Scientist: The target is a rhodanese-like domain-containing protein from Roseburia: MMEKEQMYGFEMIHMKDIQDIMKRERCMVVDLRDNESFRKDHFAGAKNFPFFYFEEWKNEIPQNVSLILYCEHGNQSMLAARKLRRRRGKIYTVMGGYRRKEKD

The starting nanobody, numbered sequentially along its chain, is: EVQLVESGGGLVQTGGSLRLSCTASGSLSDIIFMGWYRQVPGTQYELVAGIFLTGKTYYEDSVKGRFTISRDNAKNTLYLQMNSLKPEDTGMYYCAGLRFRSDEFSWGQGTQVTVSS

Co-folded model of the target and the binder:
Amino acid sequence: MMEKEQMYGFEMIHMKDIQDIMKRERCMVVDLRDNESFRKDHFAGAKNFPFFYFEEWKNEIPQNVSLILYCEHGNQSMLAARKLRRRRGKIYTVMGGYRRKEKD
Amino acid sequence: EVQLVESGGGLVQTGGSLRLSCTASGSLSDIIFMGWYRQVPGTQYELVAGIFLTGKTYYEDSVKGRFTISRDNAKNTLYLQMNSLKPEDTGMYYCAGLRFRSDEFSWGQGTQVTVSS
Repeated sequence: MMEKEQMYGFEMIHMKDIQDIMKRERCMVVDLRDNESFRKDHFAGAKNFPFFYFEEWKNEIPQNVSLILYCEHGNQSMLAARKLRRRRGKIYTVMGGYRRKEKD
Repeated sequence: EVQLVESGGGLVQTGGSLRLSCTASGSLSDIIFMGWYRQVPGTQYELVAGIFLTGKTYYEDSVKGRFTISRDNAKNTLYLQMNSLKPEDTGMYYCAGLRFRSDEFSWGQGTQVTVSS
């Protein structure tokens, strides 16, 4: 089935899908939350690029890898993905943001 | 700018059902994503369910199988059918949308859902 996410510039996924994507594609996992939230807990291997500074770092992202973006609630990652939609490579966003496990 | 107005909240007993509505001031045809967010007192907002312009839907794990998101393009209205409600579903429910050309989400004012034991 063709995903209309190509028209929007991103595909929405769940946090648990990240591992499967990393197995099939060269990926960079980007945590858009503030540094304090990142230091408390984050997806292993993620790089912290806070959304507040998006305009300063948007051109620092490698062009030839897939991006997996997550934020606190999911809305900022969708916005960032749309702002990056002209880059080469796929962009994924995590539904509902960084999902802490039930007891997390 | 799109205006979103929620309705359908209320008080219901555990096991009950509610249907939330979100009516847009303009056509839904250029809204790429619409969703229902909720805020349980003392917590941050969480995305409960979403629907893309394509019809593809997403659900938070805790509501999957109980809630159904849908849209009626003729009425410019997004619905959330909530079945088998639990006290944990209590919260303020907000409709949010992202238009094709927008750099920001539009938010409604919210409708309260309270599920009693």

Colleague: All structures and outcomes here are model predictions, so experiments might show something different.

Scientist: The first mutant is R101->Q in the binder's CDR3, where the arginine grazes target R82. What happens?

Colleague: It is computed to be unfavorable, so the starting design stays. The binder has no reliable placement, which so faint a contact doesn't explain.

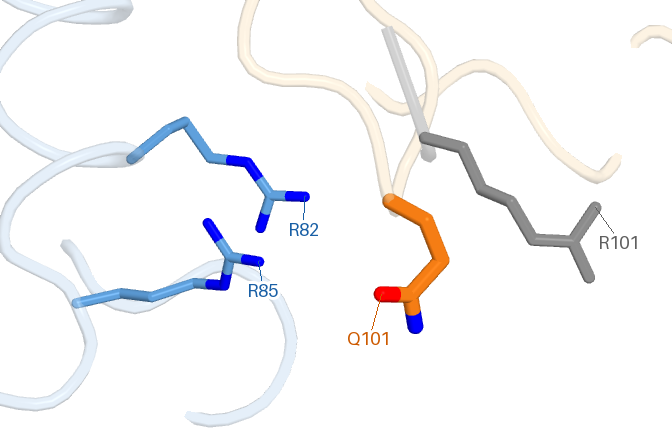
R101->Q near target R82 and R85, with the old side chain gray, the new one orange and target residues blue. Only one of the repeated predictions is pictured each time, with dashes for its possible hydrogen bonds; the description keeps to bonds found in a majority of the models.

Scientist: What about L98->Q with D103->R, both in CDR3? L98 rests against target R82, and D103 brushes target L79 and K83.

Colleague: The pair is computed to be unfavorable and is dropped. No dependable pose emerges. Losing a hydrophobic side chain or adding positive charge near basic target residues could each be responsible.

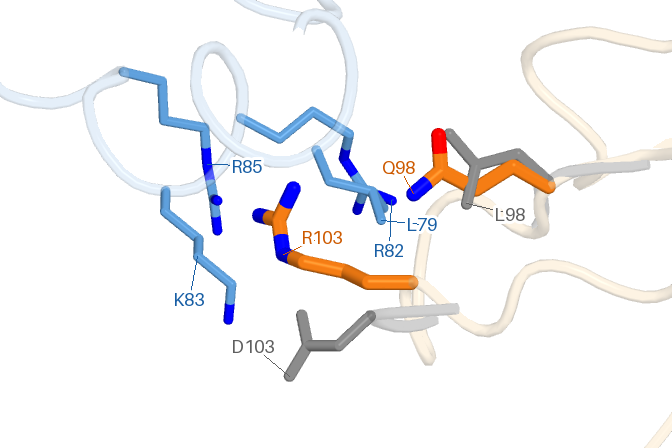
L98->Q and D103->R laid onto the earlier pose, near target L79, R82, K83 and R85.

Scientist: In CDR1, I32 touches target Y8 and R82. How does I32->W fare?

Colleague: Tryptophan is computed to be unfavorable, so isoleucine stays. The docking becomes uncertain, perhaps because the ring is too bulky here.

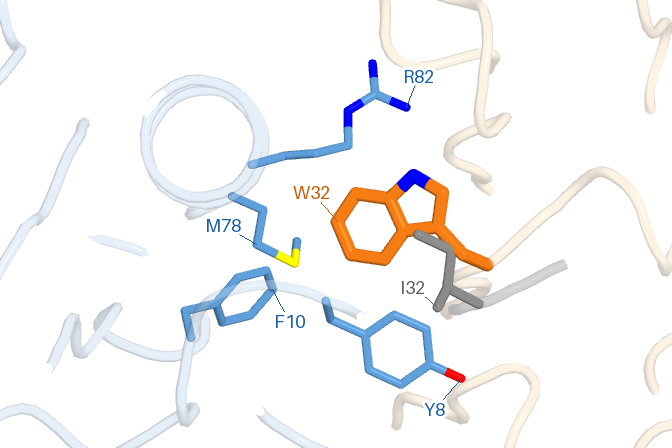
I32->W among target Y8, F10, M78 and R82.

Scientist: Next is Y58->M in CDR2. The tyrosine contacts target M12 and M95 and hydrogen-bonds to the M12 backbone.

Colleague: That is computed to be favorable, giving the best design so far. Methionine gives up the hydrogen bond but keeps both neighbors and adds target I13 and H14. A flexible hydrophobic chain probably follows this surface better than a rigid ring.

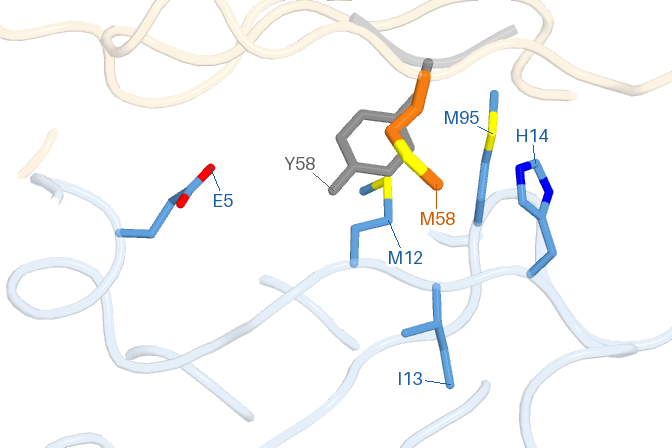
Y58->M with target E5, M12, I13, H14 and M95.

Scientist: And K56->R in CDR2, where lysine only skims target E5, E11 and M12?

Colleague: The computed effect is neutral, and lysine remains. Arginine forms a salt bridge with E5 and a hydrogen bond to the M12 backbone, but these bring no clear gain.

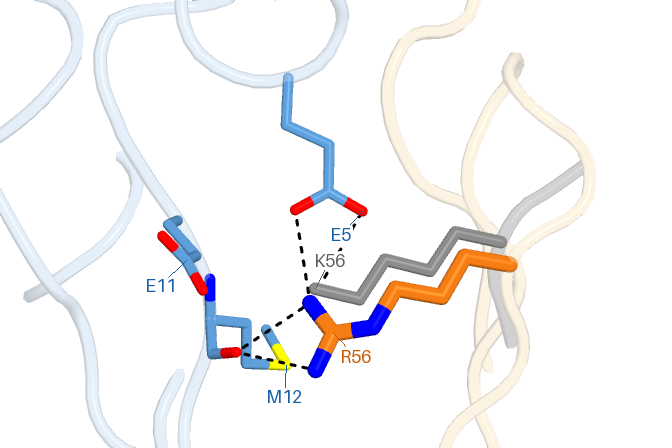
K56->R beside target E5, E11 and M12.

Scientist: Take F33->S in CDR1 with F105->T in CDR3. F33 lies against target M12 and M78, and F105 against target N75, M78 and L79.

Colleague: Together they are computed to be strongly unfavorable, and both rings stay. The mutant finds no convincing pose. Small polar residues probably cannot cover the hydrophobic patch around M78, though I can't divide the blame.

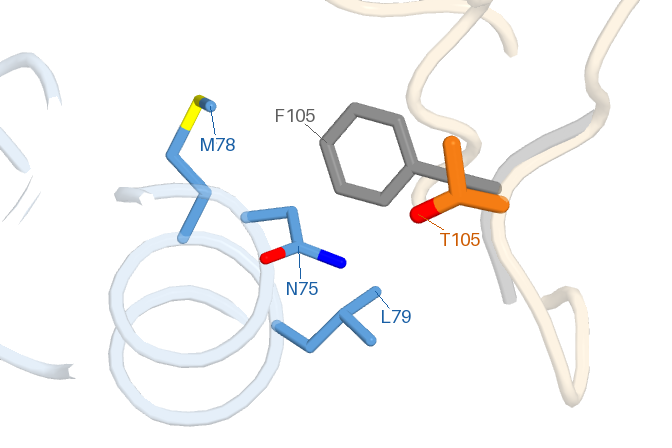
F105->T laid onto the earlier pose, near target N75, M78 and L79.

Scientist: What does I32->L do to that CDR1 contact with target Y8 and R82?

Colleague: Leucine is computed to be favorable and is carried forward. It keeps the same partners, while binder L47, L98 and D103 gain contact with target G96, M78 and R82, respectively, and binder Q44 loses its packing against target H73. The different branching may let the interface settle better.

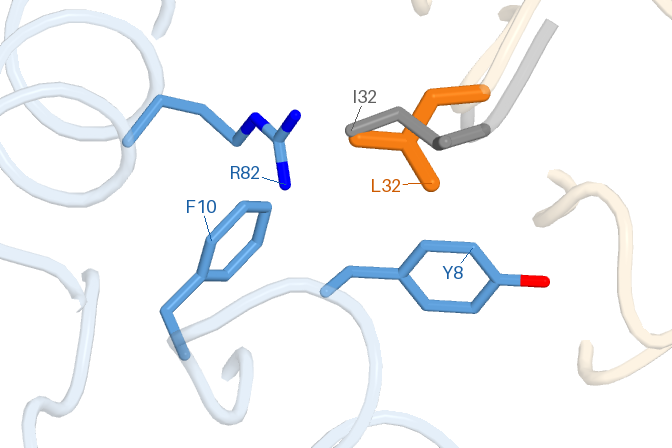
I32->L with target Y8, F10 and R82.

Scientist: Suppose we reverse the earlier edit with M58->Y. Methionine currently spans target M12, I13, H14 and M95.

Colleague: The reversal is computed to be very unfavorable, so methionine stays. Tyrosine reaches only M95, without its original hydrogen bond, which again suggests the ring fits poorly.

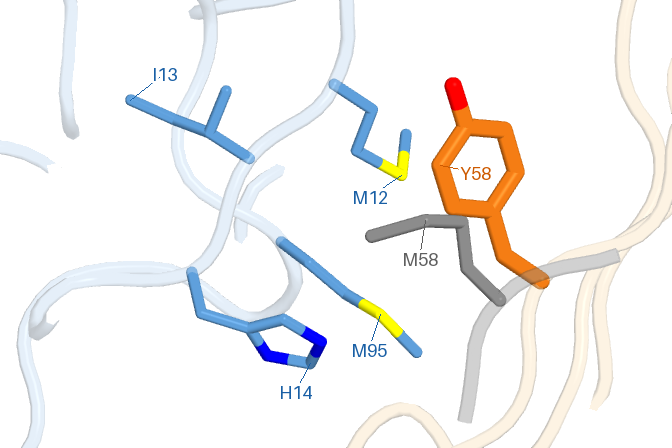
M58->Y beside target M12, I13, H14 and M95.

Scientist: Now F52->M and K56->R in CDR2, plus F100->M in CDR3. F52 touches target F10 and M12, K56 now pairs with target E5, and F100 makes a backbone hydrogen bond with target R82.

Colleague: This combination is computed to be favorable and becomes the best design so far. M52 meets E5 and F10. R56 keeps the salt bridge, touches target M2 and bonds to the M12 backbone. M100 retains its bond and adds target Y8. Binder T54 also hydrogen-bonds to E5, although binder D61 loses a salt bridge with target K16. Closer engagement of E5 and Y8 may help, but no single edit can take the credit.

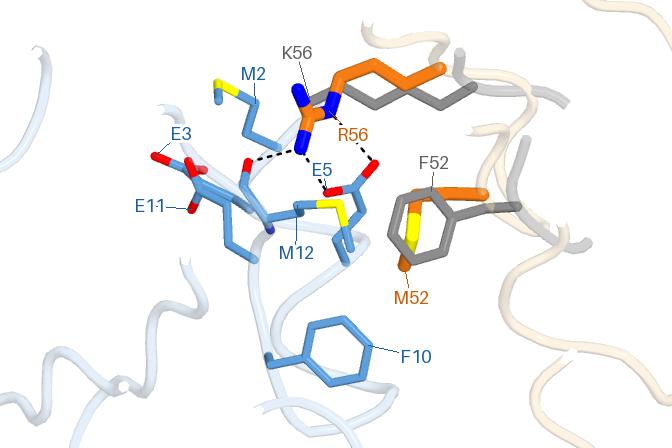
F52->M and K56->R with target M2, E3, E5, F10, E11 and M12.

Scientist: How about M58->L, at the contact with target M12, I13, H14 and M95?

Colleague: It is computed to make little difference, and methionine is retained. Leucine keeps all but I13, so another aliphatic chain seems adequate.

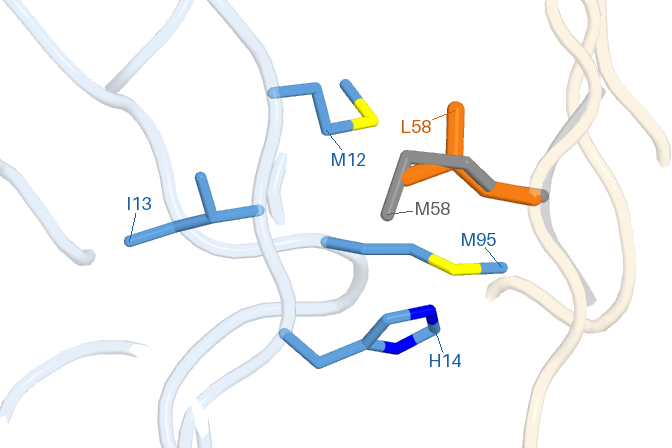
M58->L with target M12, I13, H14 and M95.

Scientist: Consider L53->R and R56->A in CDR2, with L98->V. L53 touches target Y8, R56 engages target M2, E5 and the M12 backbone, and L98 contacts target F10 and M78.

Colleague: The set is computed to be highly unfavorable, and none is kept. Its position on the target is unresolved. Alanine cannot pair with E5, arginine puts charge at a hydrophobic contact, and valine has less reach. Any of these could matter.

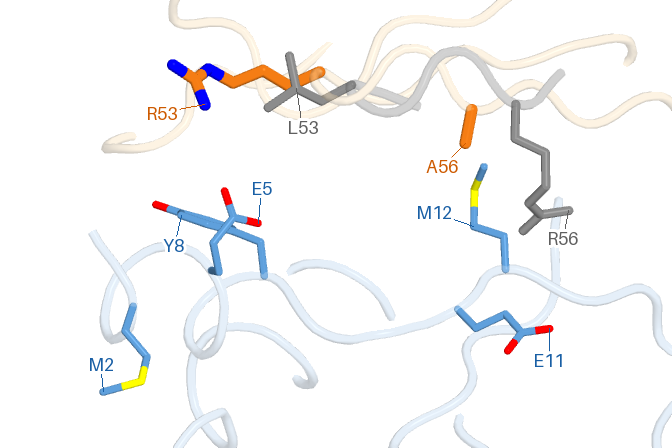
L53->R and R56->A near target M2, E5, Y8, E11 and M12.

Scientist: E104 in CDR3 has no consistent target partner. What comes of E104->I?

Colleague: An unfavorable change is computed, so glutamate stays. Isoleucine just brushes target L79, while binder D103 loses its salt bridge with target R85 and binder L98 leaves target F10. The cost may come from a shifted loop.

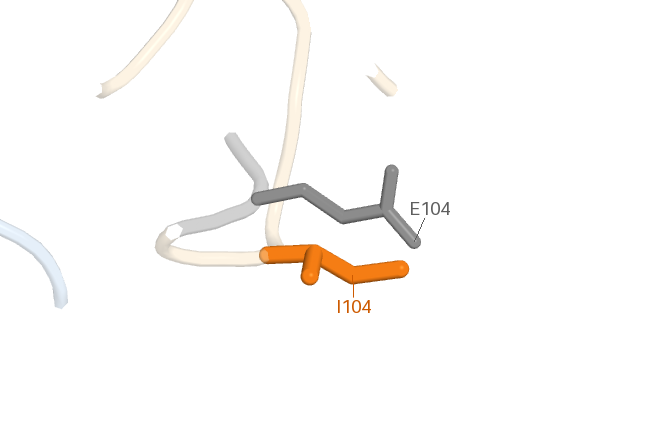
E104->I, with no target residue close enough to draw.

Scientist: And L32->Y? Leucine now sits against target Y8, F10 and R82.

Colleague: Tyrosine is computed to be strongly unfavorable and is set aside. It hydrogen-bonds to the backbone of target E5 and F10 but leaves R82, and binder D103 loses its salt bridges with target R82 and R85. As with tryptophan, a large ring seems to disrupt the fit.

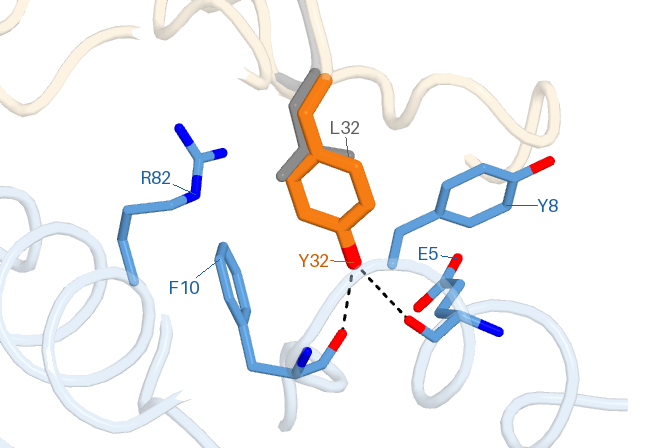
L32->Y among target E5, Y8, F10 and R82.

Scientist: Next come L53->I and R99->N. L53 contacts target Y8, while R99 in CDR3 has no lasting target contact.

Colleague: These are computed to be favorable, and both enter the best design so far. I53 still touches Y8 and N99 has no regular partner, so the contacts don't explain the gain.

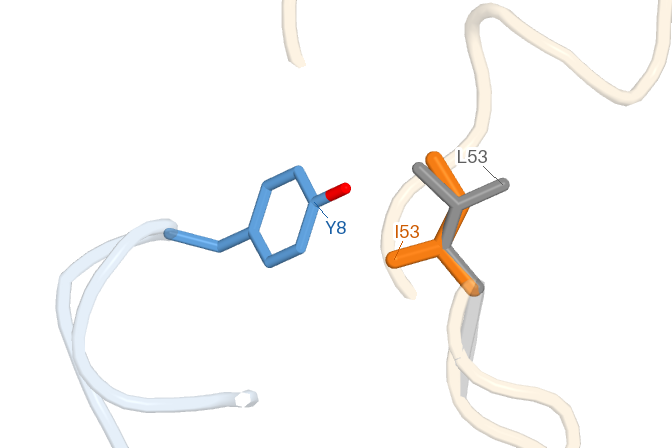
L53->I beside target Y8.

Scientist: What about F33->I, M52->Y and R56->I? F33 covers target M12 and M78, M52 meets target E5 and F10, and R56 bonds to E5 and the M12 backbone.

Colleague: The computed result is very unfavorable, and all are discarded. I33 misses M78. Y52 bonds to the M12 backbone but leaves F10. I56 touches target K4 and E5 without a salt bridge. Binder framework residues Y37 and Y45 also lose interactions with target H73. These losses probably add up.

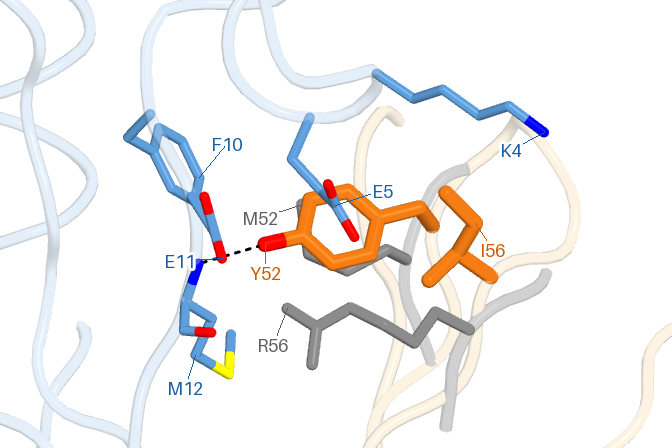
M52->Y and R56->I with target K4, E5, F10, E11 and M12.

Scientist: E104 still lacks a steady partner. How does E104->S compare?

Colleague: Serine is computed to be about neutral, so glutamate remains. It only grazes target L79. The charge appears dispensable, and a small polar residue seems better tolerated than isoleucine.

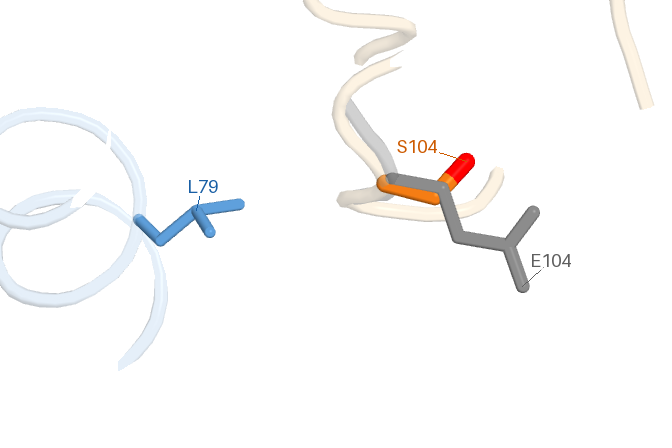
E104->S near target L79.

Scientist: Take L32->M, L98->V and D103->E. L32 touches target Y8, F10 and R82, L98 touches target F10 and M78, and D103 forms salt bridges with target R82 and R85.

Colleague: This mutant is computed to be markedly unfavorable and is not kept. M32 leaves R82, V98 only skims target N75, M78 and L79, and E103 switches to target L79 and K83. Binder T54 also loses target E5. Even conservative edits may upset the geometry when combined.

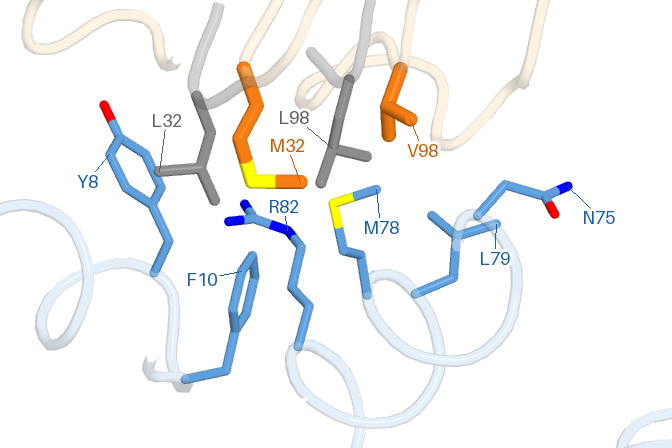
L32->M and L98->V among target Y8, F10, N75, M78, L79 and R82.

Scientist: Which design is best overall?

Colleague: It carries I32->L, F52->M, L53->I, K56->R, Y58->M, R99->N and F100->M. It is computed to be far more favorable than the start, with a confidently predicted interface: EVQLVESGGGLVQTGGSLRLSCTASGSLSDILFMGWYRQVPGTQYELVAGIMITGRTMYEDSVKGRFTISRDNAKNTLYLQMNSLKPEDTGMYYCAGLNMRSDEFSWGQGTQVTVSS

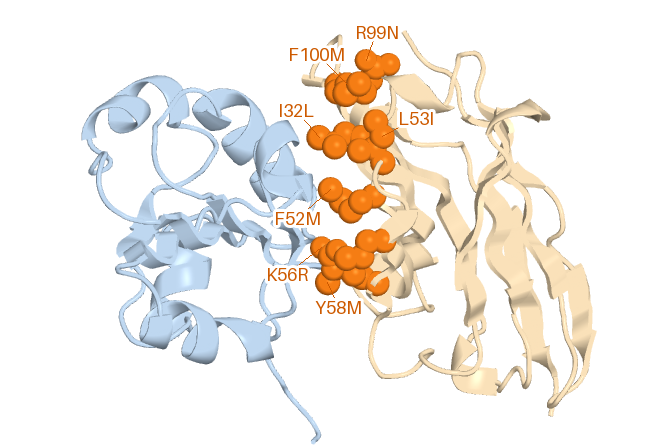
The final complex, with the target pale blue, the binder pale orange and side chains that differ from the start as orange spheres.

Scientist: So what does this target want from a binder?

Colleague: The predictions favor hydrophobic coverage with well-matched shapes. The clearest preferences are leucine at binder position 32, against target Y8, F10 and R82, and methionine or leucine at 58, along target M12, H14 and M95. Binder F33, L98 and F105 surround target M78, while M52, I53 and M100 cover target F10 and Y8, though these positions changed only in combinations.

For polar contacts, the predictions favor lysine or arginine at binder position 56 facing target E5, and aspartate at 103 facing target R82 and R85, again with less direct evidence. The binder's framework holds target H73 through Y37, Q44 and Y45.

They argue against large rings at 32, tyrosine at 58, glutamine at 101, isoleucine at 104, and shrinking the side chains around target M78. An extra hydrogen bond is not expected to make up for a poor fit.